Scientist: The target is UPF0251 protein G0Q07_10845 from Bacteroidota: MPRRKRNRRIQVPPVIKGMSVYGVRGRKTNEVILHLEEYEAIRLLDYQNLTQEEAAVFMDVSRPTLTRIYEEARNKVATAFVEGRDLIFRGGDIYFDKNWFKCNSCKASFSDYSENKEKCPVCNSEDLISLNDYYMDK

The starting nanobody, numbered sequentially along its chain, is: EVQLVESGGGLVQPGGSLTLSCAASGSISSFNILAWYRQAPGKKRELVAGITNLGRTAYMDSVKGRFTISRDNAKNSVYLQMNSLRAEDTAVYYCAARRPGPSAVRYWGQGTLVTVSS

Predicted starting complex, target first:
């Protein structure tokens, strides 16, 4: 039996938290939750034009696992699109490389390869959290 | 409009090392993924290693720990350091560069042969 990894590697975090629908009357409910690995699969396959075999290498998963993630991701995006539901990016069984950080002040995400870099490159705040910690319960 | 030229291939014994180089005719900074592929006779071309414009790397399982991809934007070059070579690494190795978007483009080099044999 193939050994399944528990967490999927995300190369670059989303720059936004999701997408809101406008033009819908009444209260918005029933958001669609796109897990971070599902977002990543769409980014690699549909935006970067990788094959499923290639995207699986970047996400550190088997190709069949990538295929299942991608099929679910496409279904969720289509559901949000057709039914006019907000699409929220959160959750999933994922990890980022350890040098990714989130600024708590301006909400920018960035990578820091220097051990001496202690400030957000956008707003100079020192209030930073590792990206893995930020997404651990999201 | 960008040409990629690989070099550094050759014959090497098992356990040996080679460094492949890929020189681009223009700036590589606009490509969001640079990669090495390989194709053994009678087999599909497969991704060996990739590196993003942010320096993130990914490797196929069979080469992890043995191969290292790197880029040098100042020299418009991409490298593949191959260590602990095995017979199954024998293949033609290709450099590739990608740009995303509606007009996504992928450029390929001509390939360089690596033979791992006693």
């Amino acid at each position: 039996m193939p050994r399944r990894k528990r967490n999927r590697r995300i190369q670059v975090p989303p720059v936004i938290k999701g997408m809101s629908v406008y033009g819908v009357r009444g209260r918005k409910t029933n958001e669609v939750i796109l897990h971070l690995e599902e977002y990543e699969a769409i980014r690699l396959l549909d935006y970067q034009n990788l094959t499923q075999e290639e995207a699986a290498v970047f996400m550190d998963v088997s190709r069949p696992t990538l295929t299942r993630i991608y099929e679910e991701a496409r279904n969720k995006v289509a559901t949000a699109f057709v039914e006019g539901r907000d699409l929220i990016f959160r959750g999933g069984d994922i990890y980022f490389d350890k040098n990714w950080f989130k600024c708590n002040s301006c909400k920018a995400s960035f990578s820091d390869y220097s051990e001496n870099k202690e400030k957000c490159p956008v707003c100079n705040s020192e209030d930073l959290i590792s990206l893995n910690d930020y997404y651990m319960d999201k | 409009e960008v040409q990629l030229v690989e070099s550094g291939g050759g014959l090497v014994q098992p356990g040996g090392s080679l460094t492949l180089s890929c020189a681009a005719s223009g700036s590589i900074s606009s490509f969001n993924i640079l990669a090495w592929y390989r194709q053994a006779p009678g087999k599909k071309r497969e991704l060996v290693a990739g590196i993003t414009n942010l320096g993130r790397t990914a490797y196929m399982d069979s080469v992890k720990g043995r191969f290292t991809i790197s880029r040098d934007n100042a020299k418009n070059s991409v490298y593949l350091q191959m260590n602990s070579l095995r017979a199954e690494d024998t293949a033609v190795y290709y450099c590739a560069a990608r740009r995303p978007g509606p007009s996504a483009v992928r450029y390929w080099g001509q390939g360089t042969l690596v033979t791992v044999s006693s």

Colleague: All structures here, and all verdicts of stronger, weaker or unchanged binding, are computed rather than measured.

Scientist: The first trial gives the binder L54F in CDR2 and R106K in CDR3. How does it fare?

Colleague: It comes out behind the start in the prediction. Binder L54 makes a backbone hydrogen bond to target Y113, while R106 grazes target N49 and E54. The variant cannot be placed reliably, and neither substitution can be singled out.

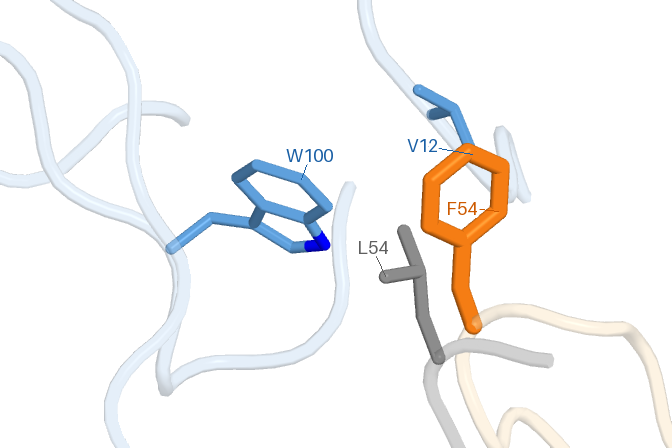
L54F near target V12 and W100, with the old side chain gray, the new one orange and target residues blue. Here and below, any dashes link polar atoms that lie close in one sampled model; the text follows the consensus of the predictions, so the two can differ.

Scientist: What about N32T, A58Y and P100L, one in each CDR?

Colleague: That is expected to be a far weaker binder. Originally, N32 hydrogen-bonds to target Q48, A58 rests against target V57 and F58, and P100 against target Y47. Tyrosine may crowd the helix that alanine fits against, but there is no dependable model to check.

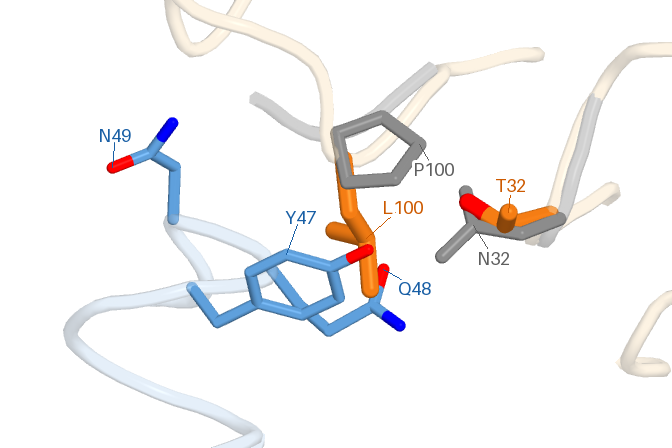
P100L and N32T, overlaid on the earlier design's pose, near target Y47, Q48 and N49.

Scientist: And R56F alone, in CDR2?

Colleague: It comes out about level in the prediction, so the start remains the running best. Arginine forms a salt bridge with target D97, hydrogen-bonds to N99, S111 and Y113, and lies against W100 and Y113. Phenylalanine instead packs against target Q11 and D97. Binder N32 and K44 also lose their links to target Q48 and E53. Apparently that polar network is replaceable.

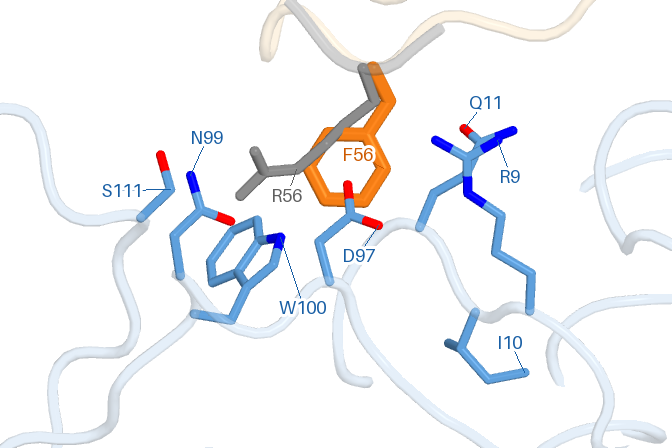
R56F among target residues including Q11, D97, N99, W100 and S111.

Scientist: How do L54Y and A58G do together?

Colleague: They fall far behind in the prediction. No trustworthy pose shows what becomes of the backbone bond from binder L54 to target Y113. Glycine removes the methyl group facing target V57 and F58, possibly leaving a gap.

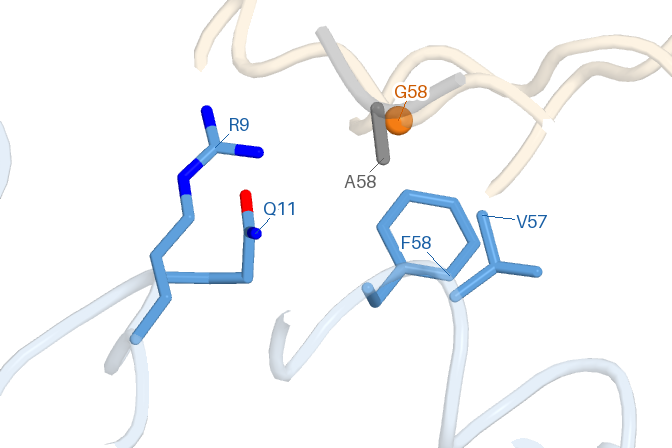
A58G near target R9, Q11, V57 and F58.

Scientist: Suppose R56F comes with R98I and P100G in CDR3?

Colleague: That combination comes out ahead in the prediction and becomes the running best. F56 lies against target Q11, D97 and K98. Binder R98 gives up its salt bridge to target E54, its hydrogen bond to the N49 backbone and its packing against L50. The new I98 only brushes target Q48 and L50, and G100 only brushes target Y47 and Q48.

Binder N32 loses its hydrogen bond, but binder R106 now bonds to the backbone of target N49. Perhaps one arginine takes over from the other, though no single substitution can claim the gain.

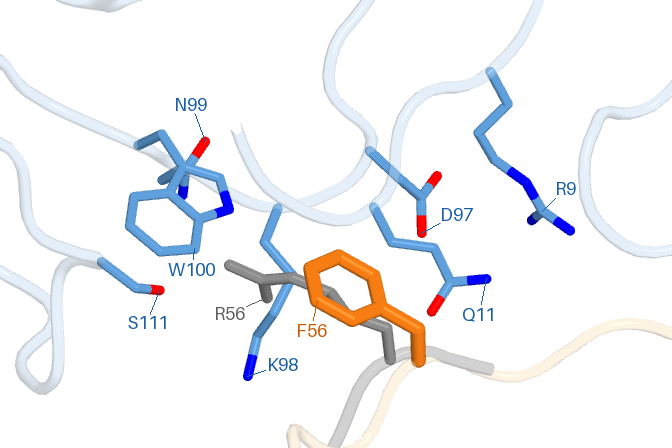
R56F among target residues including Q11, D97 and K98.

Scientist: What does R106N do to that design?

Colleague: A weaker binder is expected. Arginine bonds to the target's N49 backbone and pairs with E54, whereas asparagine keeps no lasting contact. It probably lacks the necessary reach and charge.

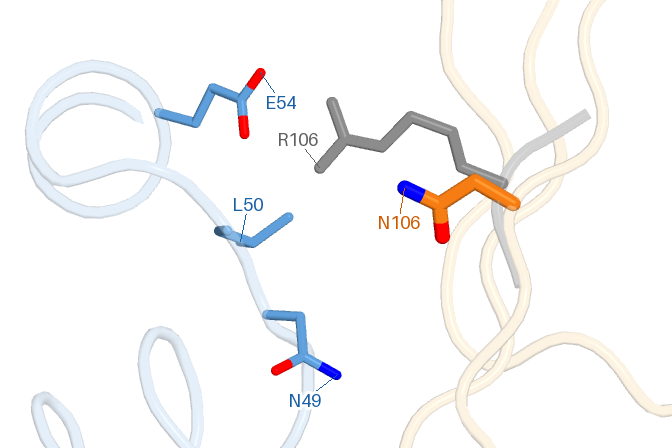
R106N near target N49, L50 and E54.

Scientist: And L54F by itself?

Colleague: It comes out ahead in the prediction and is carried forward. Leucine here only grazes target V12, K98 and W100. Phenylalanine settles against V12 and makes a backbone hydrogen bond to target Y113, so the larger ring seems to fill this hydrophobic patch better. The first trial's setback may reflect R106K or the different surrounding sequence.

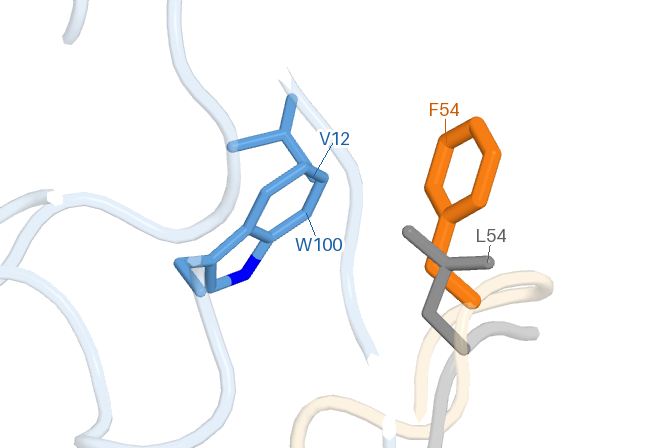
L54F beside target V12 and W100.

Scientist: What happens with F54T, F56R and A58L, all in CDR2?

Colleague: The prediction puts them far behind. In the running best, F54 touches target V12, F56 lies against target R9, Q11, F58 and D97, and A58 meets the helix. Losing both rings while enlarging alanine could spoil that fit, but the new pose is uncertain.

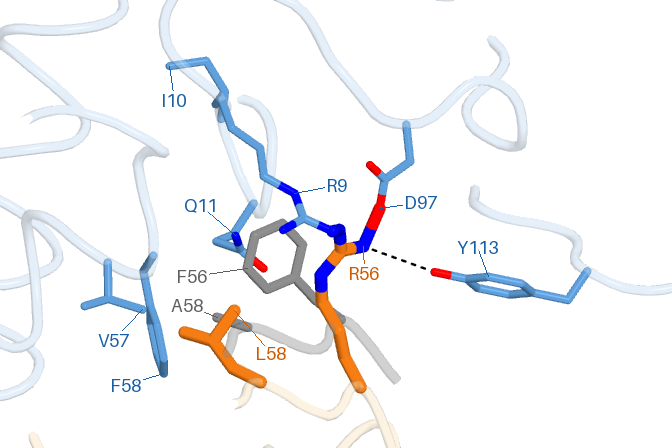
F56R and A58L near target residues including Q11, V57, F58 and D97.

Scientist: How about Y59I, also in CDR2?

Colleague: It is expected to be a much weaker binder. Both side chains hardly reach target V57, so direct contact does not explain it. Binder T57 loses its backbone bond to target R9, and F56 trades target R9 and F58 for V12, K98 and W100. Tyrosine may help hold the loop in position.

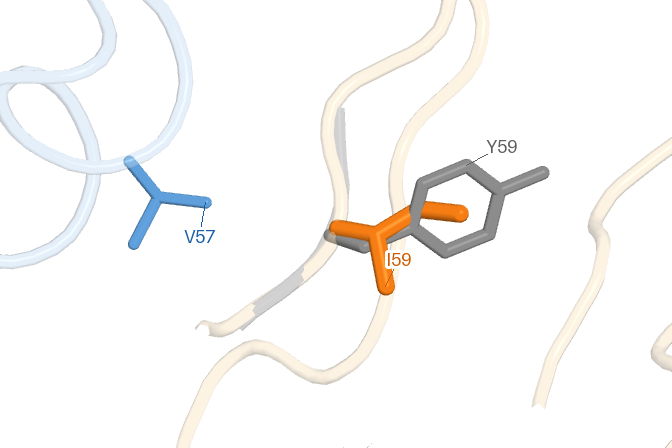
Y59I beside target V57.

Scientist: And F56K, T57Q and G100V?

Colleague: That set lands far behind in the prediction. It removes the F56 ring, changes the residue whose backbone bonds to target R9, and adds bulk near target Y47 and Q48. Without a reliable pose, the cause stays open.

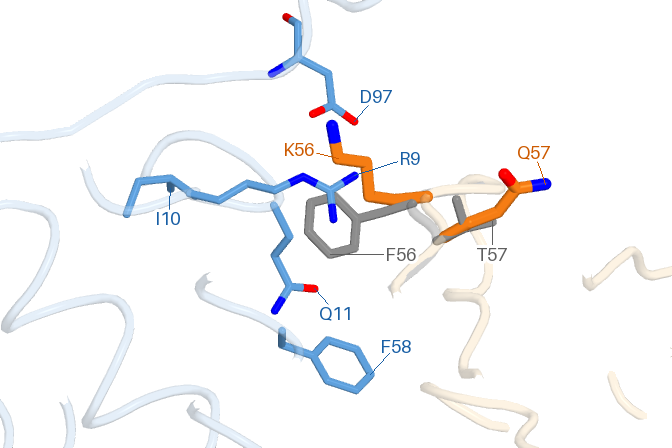
F56K and T57Q, overlaid on the earlier design's pose, near target R9, Q11, F58 and D97.

Scientist: What if G100P puts the proline back?

Colleague: Predicted binding is essentially unchanged, and glycine stays. Proline packs against target Y47 and Q48, which glycine merely skims, but the extra contact brings no evident benefit.

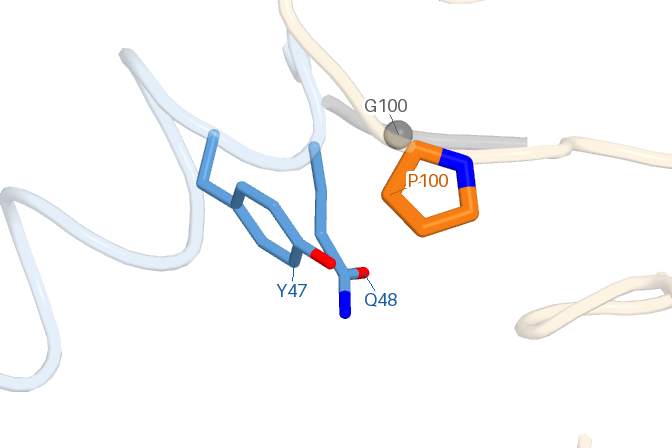
G100P beside target Y47 and Q48.

Scientist: What about I33V in CDR1 with A104V in CDR3?

Colleague: A far weaker binder is expected. I33 nestles against target Q48, L50 and F58, which the shorter valine scarcely reaches. V104 gains packing against target N49, and binder T52 gains contacts with target Q11 and F58. The lost hydrophobic contact may outweigh these additions, though neither substitution is tested alone.

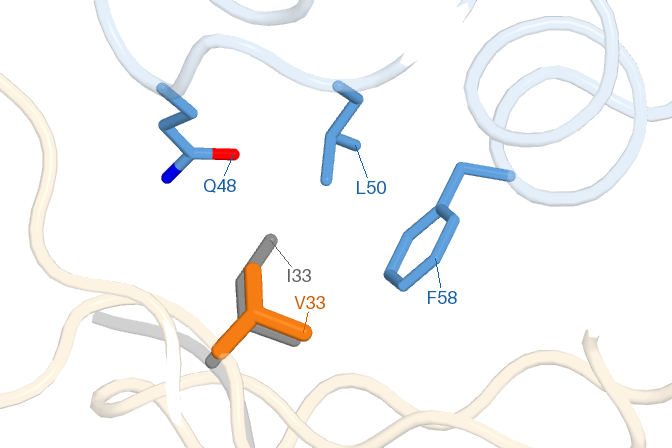
I33V near target Q48, L50 and F58.

Scientist: How do S30R, F56R and A58L fare?

Colleague: They come out far behind in the prediction, with no credible pose. Binder S30, in CDR1, has no stable contact to lose, whereas F56 and A58 both pack against the target. Every variant replacing A58 fares badly, suggesting a tight fit at target V57 and F58, but each carries other substitutions.

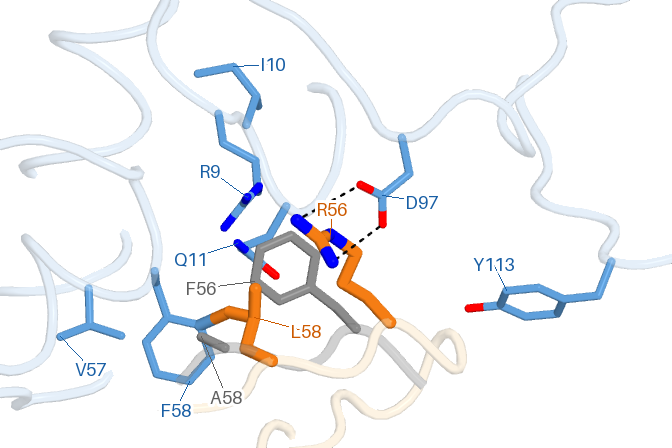
F56R and A58L among target residues including R9, V57, F58 and D97.

Scientist: And F56N with I98L?

Colleague: This is expected to be a stronger binder and becomes the running best. Asparagine exchanges the ring's packing for a hydrogen bond to target D97 and a backbone bond to Y113. L98, like isoleucine, only grazes target Q48 and L50.

Binder F54 and G55 gain backbone bonds to target S111 and Y113 respectively, and N32 regains target Q48, while I33 loses target L50. A small polar residue may let CDR2 settle closer, but the gain belongs to the pair.

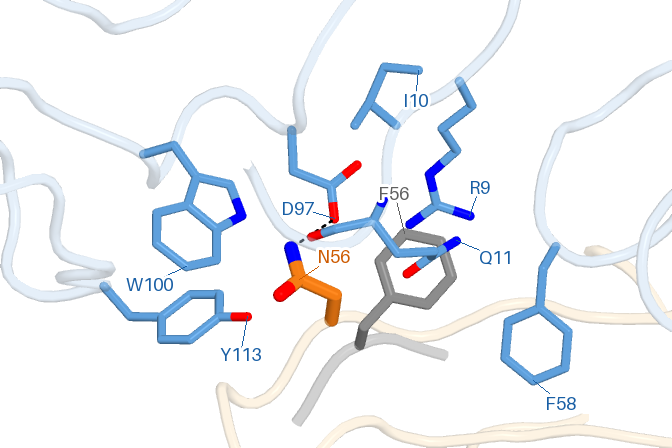
F56N near target residues including Q11, D97, W100 and Y113.

Scientist: What does F54G do there?

Colleague: It comes out behind in the prediction. The backbone bond to target S111 survives, but packing against target V12, W100 and S111 disappears, suggesting that the ring itself contributes.

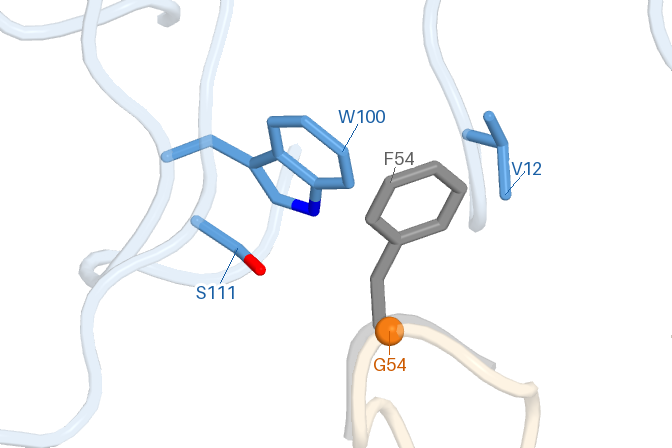
F54G near target V12, W100 and S111.

Scientist: And F54L with T57I?

Colleague: That pair is expected to bind much more weakly. Leucine still touches target V12 and W100 but loses S111, and its backbone bond moves to target Y113. I57 keeps the backbone bond to target R9, while binder I33 and N56 gain contacts with target L50 and Q11. These modest shifts do not explain so large a drop.

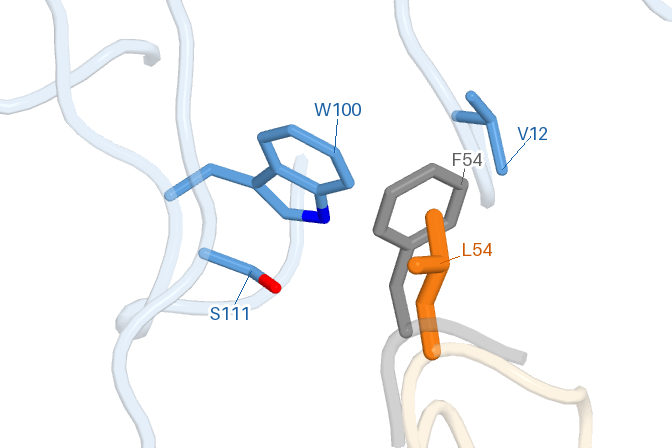
F54L near target V12, W100 and S111.

Scientist: Which design is best overall?

Colleague: The one carrying L54F, R56N, R98L and P100G, which comes out far ahead of the start in the prediction: EVQLVESGGGLVQPGGSLTLSCAASGSISSFNILAWYRQAPGKKRELVAGITNFGNTAYMDSVKGRFTISRDNAKNSVYLQMNSLRAEDTAVYYCAALRGGPSAVRYWGQGTLVTVSS

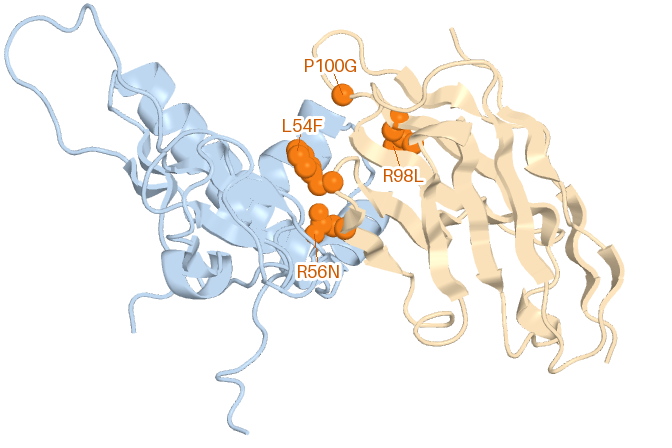
The whole final complex, with the target pale blue, the binder pale orange and side chains that differ from the start as orange spheres.

Scientist: What does this target want from a binder?

Colleague: The predictions favor phenylalanine at binder position 54, against target V12, W100 and S111, with CDR2 backbone bonds to target R9, S111 and Y113. Position 56 accepts varied chemistry, with asparagine facing target D97 doing best alongside L98. Once binder R98 is gone, a long, positive R106 is favored for target N49 and E54.

On the target's helices, binder I33, L47 and A58 supply hydrophobic packing around target F58, while binder N32 and Y37 hydrogen-bond to target Q48 and E54. Nearby, binder K64 pairs with target D60. Binder position 100 takes glycine or proline.

The predictions argue against stripping the ring from 54, shortening R106 to asparagine, or swapping Y59 for isoleucine despite its slight contact. Shrinking I33 and replacing T57 or A58 also look risky, though that evidence comes only from combined substitutions.